# Fitting a nanobody to the ribosomal silencing factor RsfS

The site studied here, on RsfS from an unclassified Elusimicrobiota bacterium, posed a problem of mixed chemistry. Aromatic and aliphatic side chains on its helices and strands lay close to loops bearing threonine and arginine. A binder had to cover the oily surfaces without leaving buried polar groups short of partners.

The target sequence: MENTTKKIAPITLAKEAARLFWGKKGKKIVVLNVHKLTTIADYIVIGTVESSVQMATVYDFIAAHFKQKGCFQIERQQTKVEQSPNWRIMDYGSVIVNIMTQPTREFYSLEKIWHKARKLTFR

The starting nanobody, a VHH of 116 residues: QVQLQESGGGLVQAGGSLRLSCVASGRSISSDYMVWFRQAPGKERKFVAAILEGLTESAESVKGRFTISRDNAKNTVHLQMNSLKPEDTAVYYCHSFGINGQGPYWGKGTQVTVSS

Predicted structure:
């Protein structure tokens, strides 16, 4: 951020995040256009990891990629809650990336609430 | 500090109705992913219904019988449970999660017992 700042279109950010997720062997990766469904974001990315090591790998890979492009996660503090070992969220404002284990993804049924969202291709 | 408090549970005969409430304090839940879960004796917690803004989703086993809703002015989520069956007997938990990273928060649960 301090030395370079570039605008990345939200759709491009979402698709790049999904490709990076896929590149680290993430499973069941979806990119959802939620622009007309919620005020919180334009795109939701959801993908599955199989271990805490893979979760950290995916998280760090995506974060480093966007940091190099001058894109940083939004820090939303009044309160920071302890990160779940089974679900990590990367909030880039218009794009929110969800990194989840399969049991957690099933437990919350998160993507079912988005059943009306258009799924985008990212490969 | 965020607190969730459920109420409205109790004993009801099969075919009856109950309305659960979950009152939140410490933050507005108007943009949170609000979920009801239930835990039957000897079973794991299972998803029942969720609401995010105006969007709702329910487990297949309760579709048509349970309706989740929210009252943002009272910072409250409701679960209207109709046509209750003995298999609906469980502790019902309110759960709050900010889709942008805040949470998770759990209530202490409210018991629902449906007798035949």
């Amino acid at each position: 951020m301090e030395n370079t700042t570039k605008k990345i279109a939200p759709i491009t950010l979402a698709k790049e995040a999904a490709r990076l997720f896929w590149g680290k062997k993430g499973k069941k990766i979806v990119v959802l256009n939620v622009h007309k469904l919620t005020t919180i974001a334009d795109y939701i990315v959801i993908g599955t990891v199989e271990s805490s090591v893979q979760m950290a790998t995916v998280y760090d890979f995506i974060a480093a990629h966007f940091k190099q492009k001058g894109c940083f996660q939004i820090e939303r503090q009044q309160t920071k809650v302890e990160q779940s070992p089974n679900w990590r969220i990367m909030d880039y404002g218009s794009v929110i990336v969800n990194i989840m284990t399969q049991p957690t993804r099933e437990f919350y049924s998160l993507e079912k609430i988005w059943h009306k969202a258009r799924k985008l291709t990212f490969r | 500090q965020v607190q969730l408090q459920e109420s409205g549970g109790g004993l009801v005969q099969a075919g009856g109705s109950l309305r659960l409430s979950c009152v939140a304090s410490g933050r507005s839940i108007s943009s949170d992913y609000m979920v009801w879960f239930r835990q039957a004796p000897g079973k794991e917690r299972k998803f029942v219904a969720a609401i995010l803004e105006g969007l709702t989703e329910s487990a297949e086993s309760v579709k048509g019988r349970f309706t989740i809703s929210r009252d943002n002015a009272k910072n409250t989520v409701h679960l209207q449970m109709n046509s209750l069956k003995p298999e609906d007997t469980a502790v019902y938990y309110c759960h709050s999660f900010g889709i942008n990273g805040q949470g998770p928060y759990w209530g202490k649960g409210t018991q629902v017992t449906v007798s035949s």

Numbering runs sequentially along each chain, with no antibody scheme. Every structure and binding outcome here came from prediction, and nothing was measured.

In the starting model, the nanobody's CDR1 and framework met the target's helical stretch around Phe107 and Tyr108. CDR2 reached from the target's Thr38 to its Trp114, while CDR3 lay across the target's strands and nearby loops. A script chose the substitutions, making each step on the current lead, which at first was the starting design.

Step 1. For the binder carrying Leu52→Ile/Glu53→Arg, predicted association was strongly disfavored relative to the current lead. In CDR2, Leu52 had rested on the target's Trp114, while Glu53 hydrogen-bonded to the target's Thr38 and Thr39, including the latter's backbone. The variant could not be placed with confidence and was dropped. Swapping an acceptor for a long, positive donor plausibly broke that network, though the altered branching at 52 may have contributed.

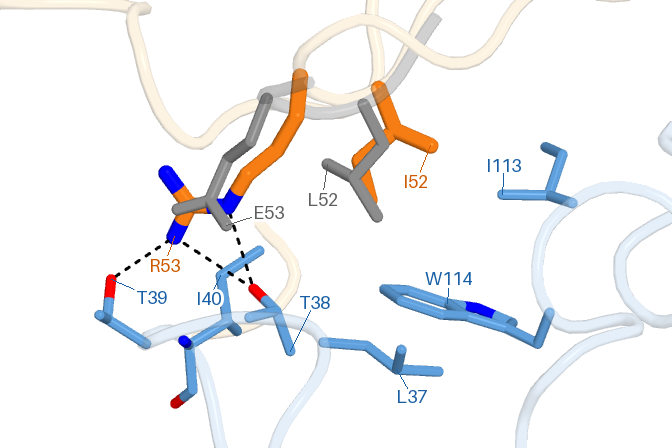
Leu52→Ile/Glu53→Arg near the target's Thr38, Thr39 and Trp114, with old side chains in gray, new ones in orange and target residues in blue. Only one of the repeated predictions is pictured each time, with dashes for its possible hydrogen bonds; the text counts only contacts that most of the models share.

Step 2. Given Tyr33→Ala/Phe97→Ile, the binder was expected to bind far worse. Tyr33 in CDR1 had hydrogen-bonded to the backbone of the target's Tyr108 and leaned on its Leu110 and Ile113; Phe97 in CDR3 had covered the target's Trp87 and Ile89. No reliable complex emerged, and the lead stayed. Alanine could supply neither tyrosine's hydroxyl nor its ring, a likely cost, but the two substitutions were not separated.

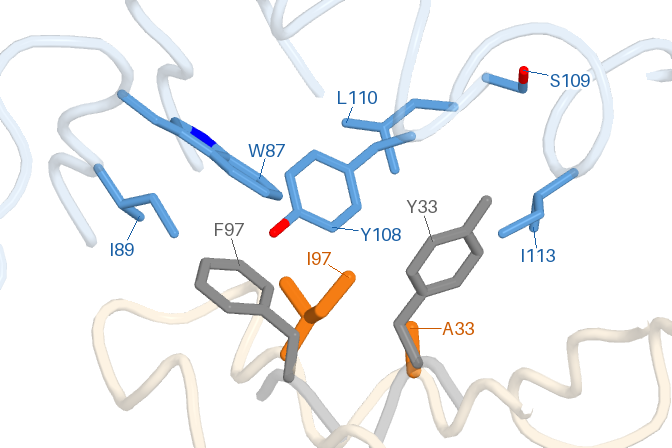
Tyr33→Ala/Phe97→Ile with the target's Trp87, Ile89, Tyr108, Leu110 and Ile113.

Step 3. With His95→Arg/Tyr105→Phe, the binder was predicted to hold the target much more loosely, and the pair was discarded. The contacts did not explain this. In CDR3, Arg95 kept histidine's hydrogen bond and packing with the target's Tyr108, and neither residue at 105 touched the target consistently. The binder's Tyr33 even gained a bond to the backbone of the target's Ser109.

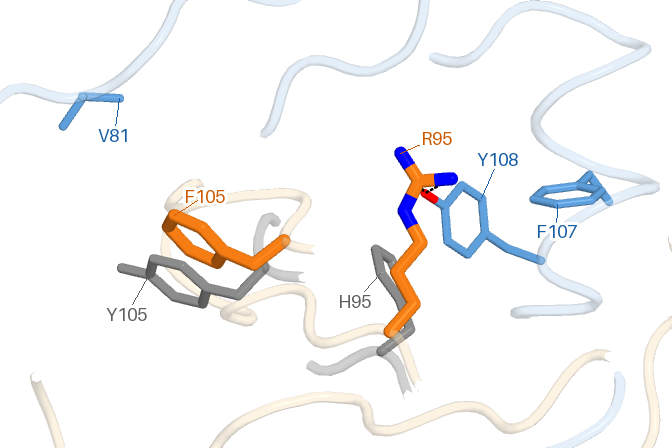
His95→Arg/Tyr105→Phe beside the target's Phe107 and Tyr108.

Step 4. After Ile99→Gly, the modelled complex formed far less readily. This CDR3 isoleucine had packed against the target's Ile40, and without it the binder found no dependable position. Glycine removed a hydrophobic contact and probably loosened the loop as well, so isoleucine stayed.

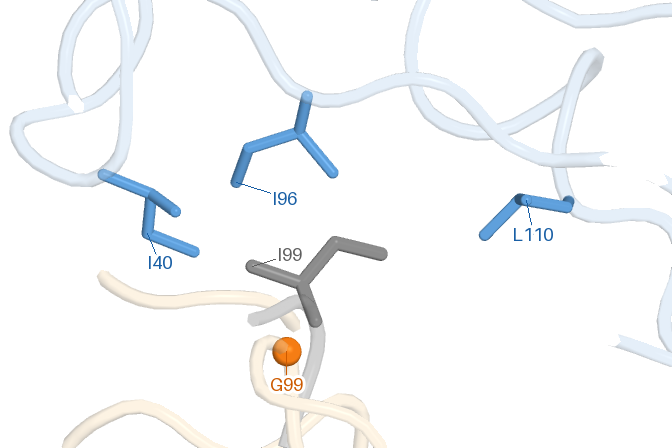
Ile99→Gly facing the target's Ile40, Ile96 and Leu110.

Step 5. What Pro104→Lys did to predicted binding was improve it, and this variant became the current lead. The CDR3 proline had only grazed the target's Val81 and Tyr108, whereas lysine lay against the target's Trp87. Lysine's long aliphatic stem and positive tip both suit an indole ring, which may explain the gain, as might release from proline's backbone constraint.

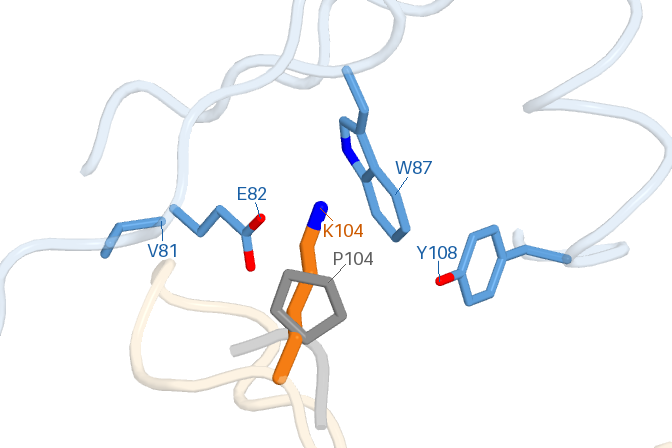
Pro104→Lys among the target's Val81, Trp87 and Tyr108.

Step 6. The Ser31→Thr/Gln102→Gly variant looked like a better binder in the prediction, and both substitutions were carried forward. Thr31 in CDR1 met the target's Ile40, as serine had. Position 102 in CDR3 gave up packing on the target's Arg76 and merely brushed its Glu82. Meanwhile the binder's Asn100 gained contact with the target's Ile40 and a backbone hydrogen bond to its Arg76. Glycine may have let the loop settle, although threonine's extra methyl could also have helped.

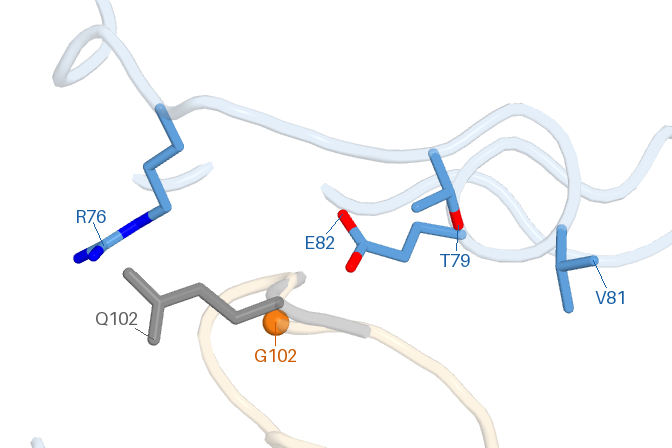
Gln102→Gly near the target's Arg76, Val81 and Glu82.

Step 7. For the binder carrying Glu57→Ser/Phe97→Ile, computed association was favored over the current lead, which it replaced. Ser57 in CDR2 kept contact with the target's Lys112 but lost its Ile113, and the binder's Ser58 formed a backbone hydrogen bond to that lysine. Ile97 touched the target's Trp87 and Tyr108, where phenylalanine had by then touched only Trp87. The binder's Ile99 also shifted from the target's Trp114 to its Trp87. Neither substitution could claim the gain alone, but isoleucine's acceptance here pointed to Tyr33→Ala as the likelier trouble in step 2.

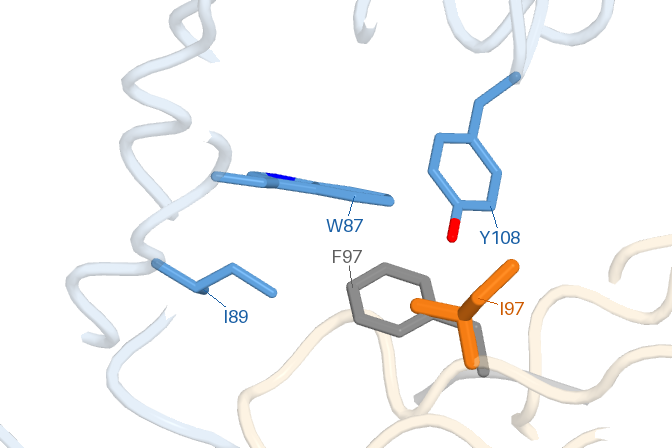
Phe97→Ile with the target's Trp87, Ile89 and Tyr108.

Step 8. Given Ala50→Ile/Gly102→Leu, the binder was expected to bind much worse, and neither was kept. Ile50 in CDR2 pressed on the target's Ile113, which alanine had scarcely reached, and Leu102 found the target's Gln77. Other new contacts appeared too, but the binder's Tyr33 lost Ile113 and its backbone hydrogen bonds to the target's Tyr108 and Ser109. The added bulk seemed to have displaced a more valuable interaction.

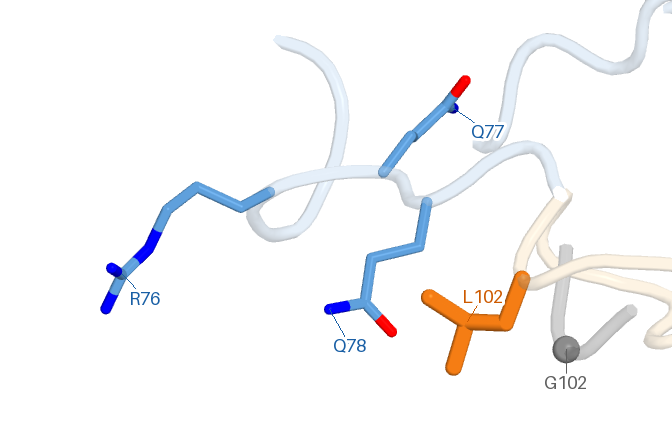
Gly102→Leu beside the target's Arg76, Gln77 and Gln78.

Step 9. With Asn100→Gln, the binder was predicted to hold the target about as tightly as the current lead, which remained in place. The longer CDR3 amide packed on the target's Ile40 as well as its Arg76, but the backbone hydrogen bond to Arg76 disappeared. The gain and loss may have cancelled.

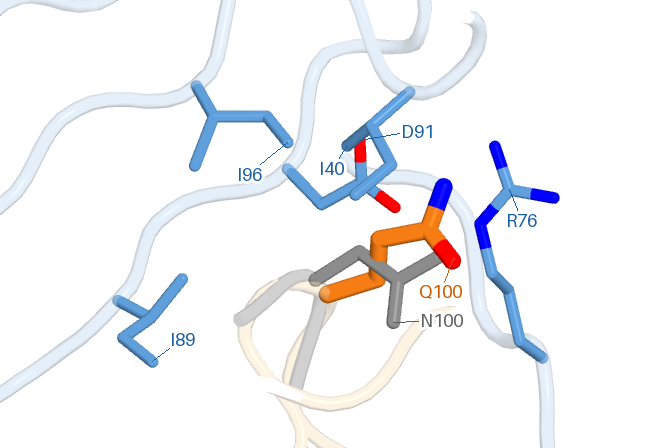
Asn100→Gln near the target's Ile40 and Arg76.

Step 10. After Ala50→Glu, the modelled complex formed much less readily, and the substitution was rejected. Alanine had sat at the edge of the target's Ile113; with glutamate there was no trustworthy binding geometry. A larger, charged group probably crowded this hydrophobic spot and would have been costly to strip of water.

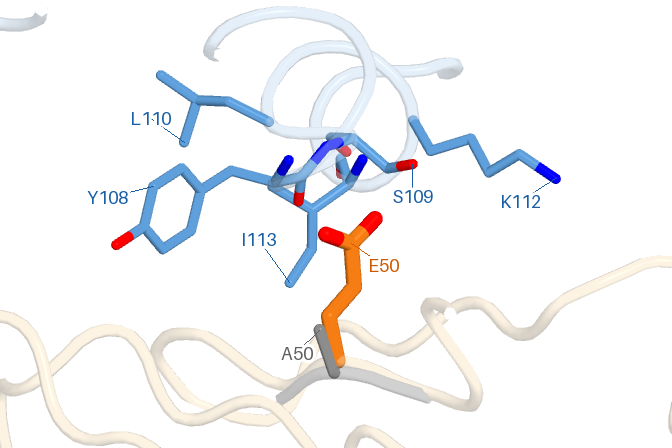
Ala50→Glu laid onto the earlier design's pose, near the target's Tyr108, Leu110 and Ile113.

Step 11. The predicted effect of Ile99→Leu/Gly103→Glu was to improve binding, making this the current lead. Leu99 touched the same target residues as isoleucine had: Ile40, Trp87 and Leu110. Glu103, also in CDR3, just skimmed the target's Val81, where glycine had made no lasting contact, and the binder's Leu52 lost a contact with the target's Ile40. These changes offered no clear explanation, though leucine may have fitted the patch more comfortably.

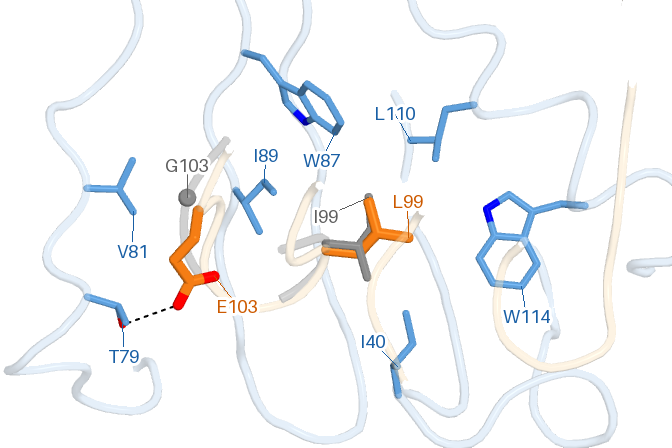
Ile99→Leu/Gly103→Glu with the target's Ile40, Val81, Trp87 and Leu110.

Step 12. The Leu55→Pro/Gly102→Ala variant looked like a worse binder in the model and was set aside. Pro55 in CDR2 retained the target's Ile113 and Trp114 but no longer reached its Leu37. Ala102 packed on the target's Trp87 and Ile89, going beyond glycine's faint contacts, yet the binder's Leu99 lost its hold on the target's Ile40, Trp87 and Leu110. Even a methyl at 102 may have rearranged CDR3, though proline's share was unresolved.

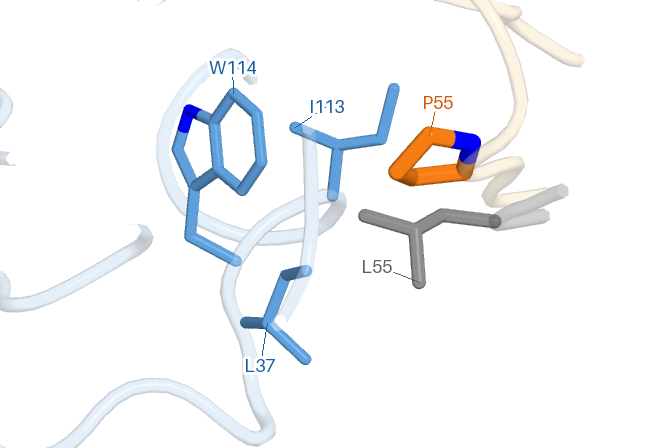
Leu55→Pro against the target's Leu37, Ile113 and Trp114.

Step 13. For the binder carrying Asn100→Leu, predicted association was on par with the current lead, so asparagine stayed. Leucine packed on the target's Arg76 and Ile96, which asparagine by now touched only lightly. With both glutamine and leucine making little difference, position 100 appeared tolerant of polar and oily side chains alike.

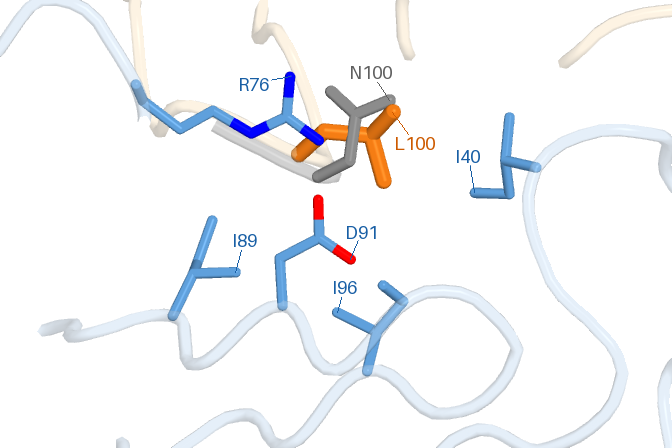
Asn100→Leu near the target's Arg76, Ile89 and Ile96.

Step 14. Given Ala50→Tyr/Lys104→Tyr, the binder was expected to bind far worse, and the lead was unchanged. Alanine's light touch on the target's Ile113 and lysine's packing on its Trp87 gave way to a complex too uncertain to interpret. Crowding at 50 would fit steps 8 and 10, but losing the lysine could also have mattered.

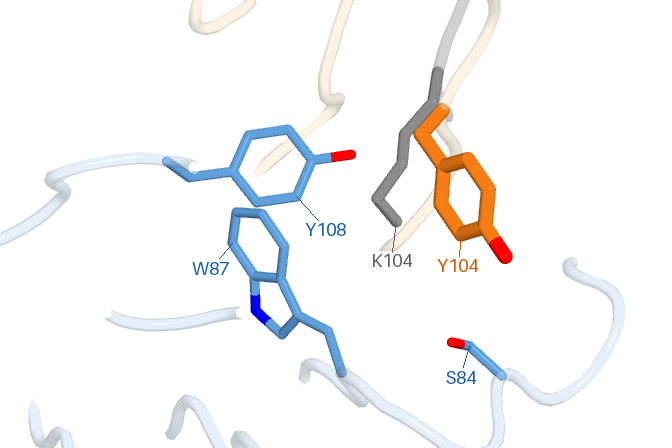
Lys104→Tyr beside the target's Ser84, Trp87 and Tyr108.

Step 15. With Leu55→Met/Leu99→His, the binder was predicted to grip the target more loosely, and the pair was not adopted. Met55 preserved leucine's contacts with the target's Leu37, Ile113 and Trp114. His99 kept the target's Ile40 but lost its Trp87 and Leu110. That made histidine the likelier cause, since a polar ring is a poor match for such an oily patch.

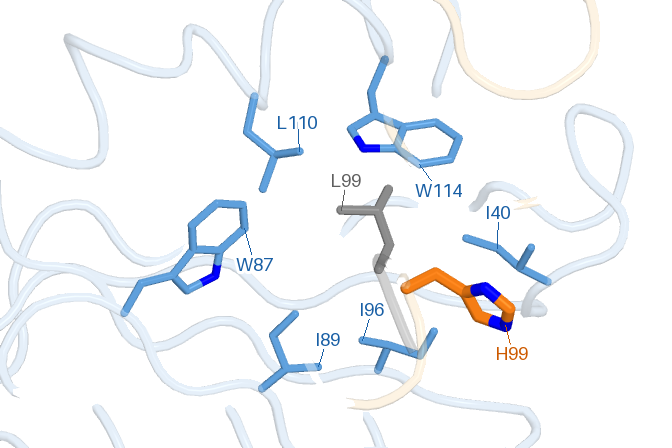
Leu99→His facing the target's Ile40, Trp87 and Leu110.

Step 16. After Glu53→Asn/Lys104→Val, the modelled complex formed far less readily, and both were discarded. The shorter, neutral Asn53 lost glutamate's hydrogen bonds to the target's Thr38 and Thr39, only brushing its Leu37 and Thr38. Val104 sat against the target's Val81 and Glu82 instead of its Trp87. Either loss could have been responsible, and the first echoed step 1.

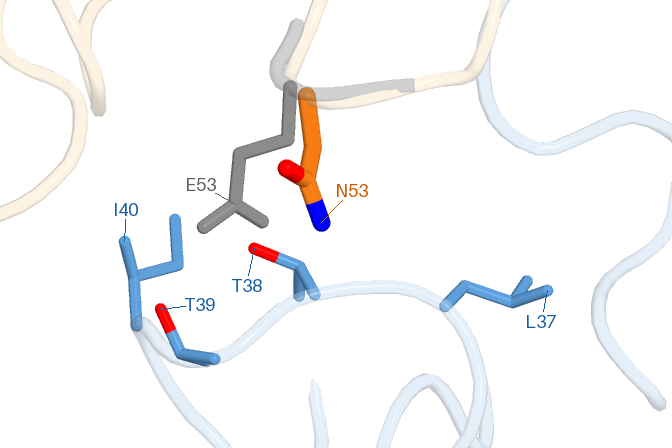
Glu53→Asn at the target's Leu37, Thr38 and Thr39.

Step 17. What Tyr33→Phe/His95→Tyr did to predicted binding was reduce it sharply, so the current lead stood. Phe33 still covered the target's Leu110 and Ile113 but had no hydroxyl for the backbone of its Tyr108 and Ser109. Tyr95 packed on the target's Tyr108 without histidine's hydrogen bond. The binder's Ser58 also lost its bond to the target's Lys112, and the binder's Ile97 slipped off Tyr108. Ring packing apparently could not make up for the missing polar links.

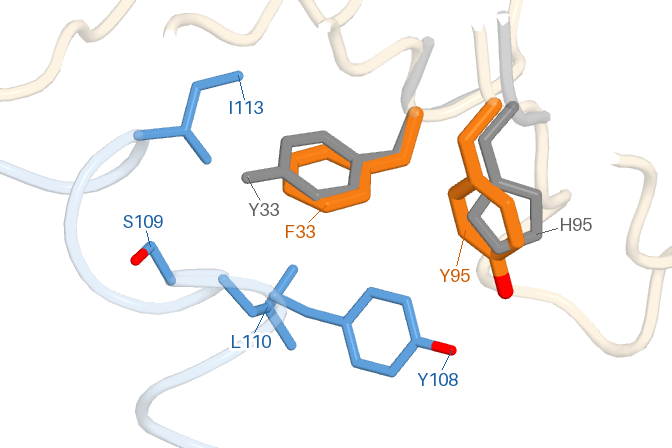
Tyr33→Phe/His95→Tyr with the target's Tyr108, Ser109, Leu110 and Ile113.

The best design overall came from step 11 and carried Ser31→Thr/Glu57→Ser/Phe97→Ile/Ile99→Leu/Gln102→Gly/Gly103→Glu/Pro104→Lys. It was predicted to bind far better than the starting nanobody, through a confidently modelled interface.

The final sequence: QVQLQESGGGLVQAGGSLRLSCVASGRSISTDYMVWFRQAPGKERKFVAAILEGLTSSAESVKGRFTISRDNAKNTVHLQMNSLKPEDTAVYYCHSIGLNGGEKYWGKGTQVTVSS

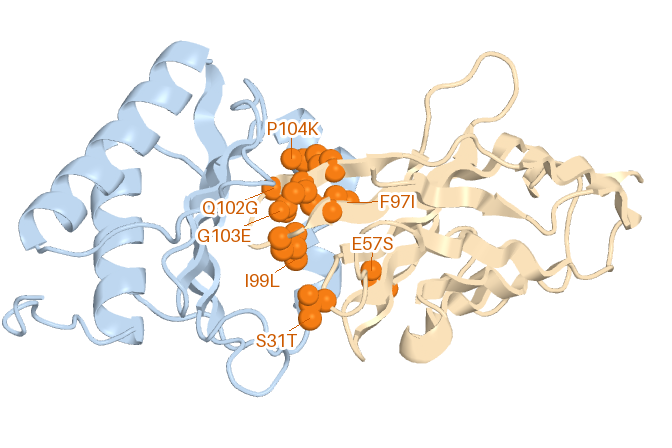
The whole final complex, with the target in pale blue, the binder in pale orange and side chains that differ from the start as orange spheres.

Against this target, the predictions favored precise hydrogen bonds set among hydrophobic contacts. The binder's Tyr33 bonded to the backbone of the target's Tyr108 and Ser109, its His95 to the target's Tyr108, and its Glu53 to the target's Thr38 and Thr39. Every variant replacing one of these fared much worse, though always with a second substitution present. Around them, the binder's Leu52 and Leu55 covered the target's Ile113 and Trp114, and the untested framework residues Phe37 and Trp106 met the target's Phe107.

In CDR3, the models preferred an aliphatic residue at 99 for the target's Ile40, Trp87 and Leu110, and lysine at 104 against Trp87. Isoleucine suited binder position 97, serine suited 57, and 100 was forgiving. The predictions argued against enlarging the binder's Ala50 or, less certainly, its Gly102, against glycine or histidine at 99, and against adding packing at the expense of the established hydrogen bonds.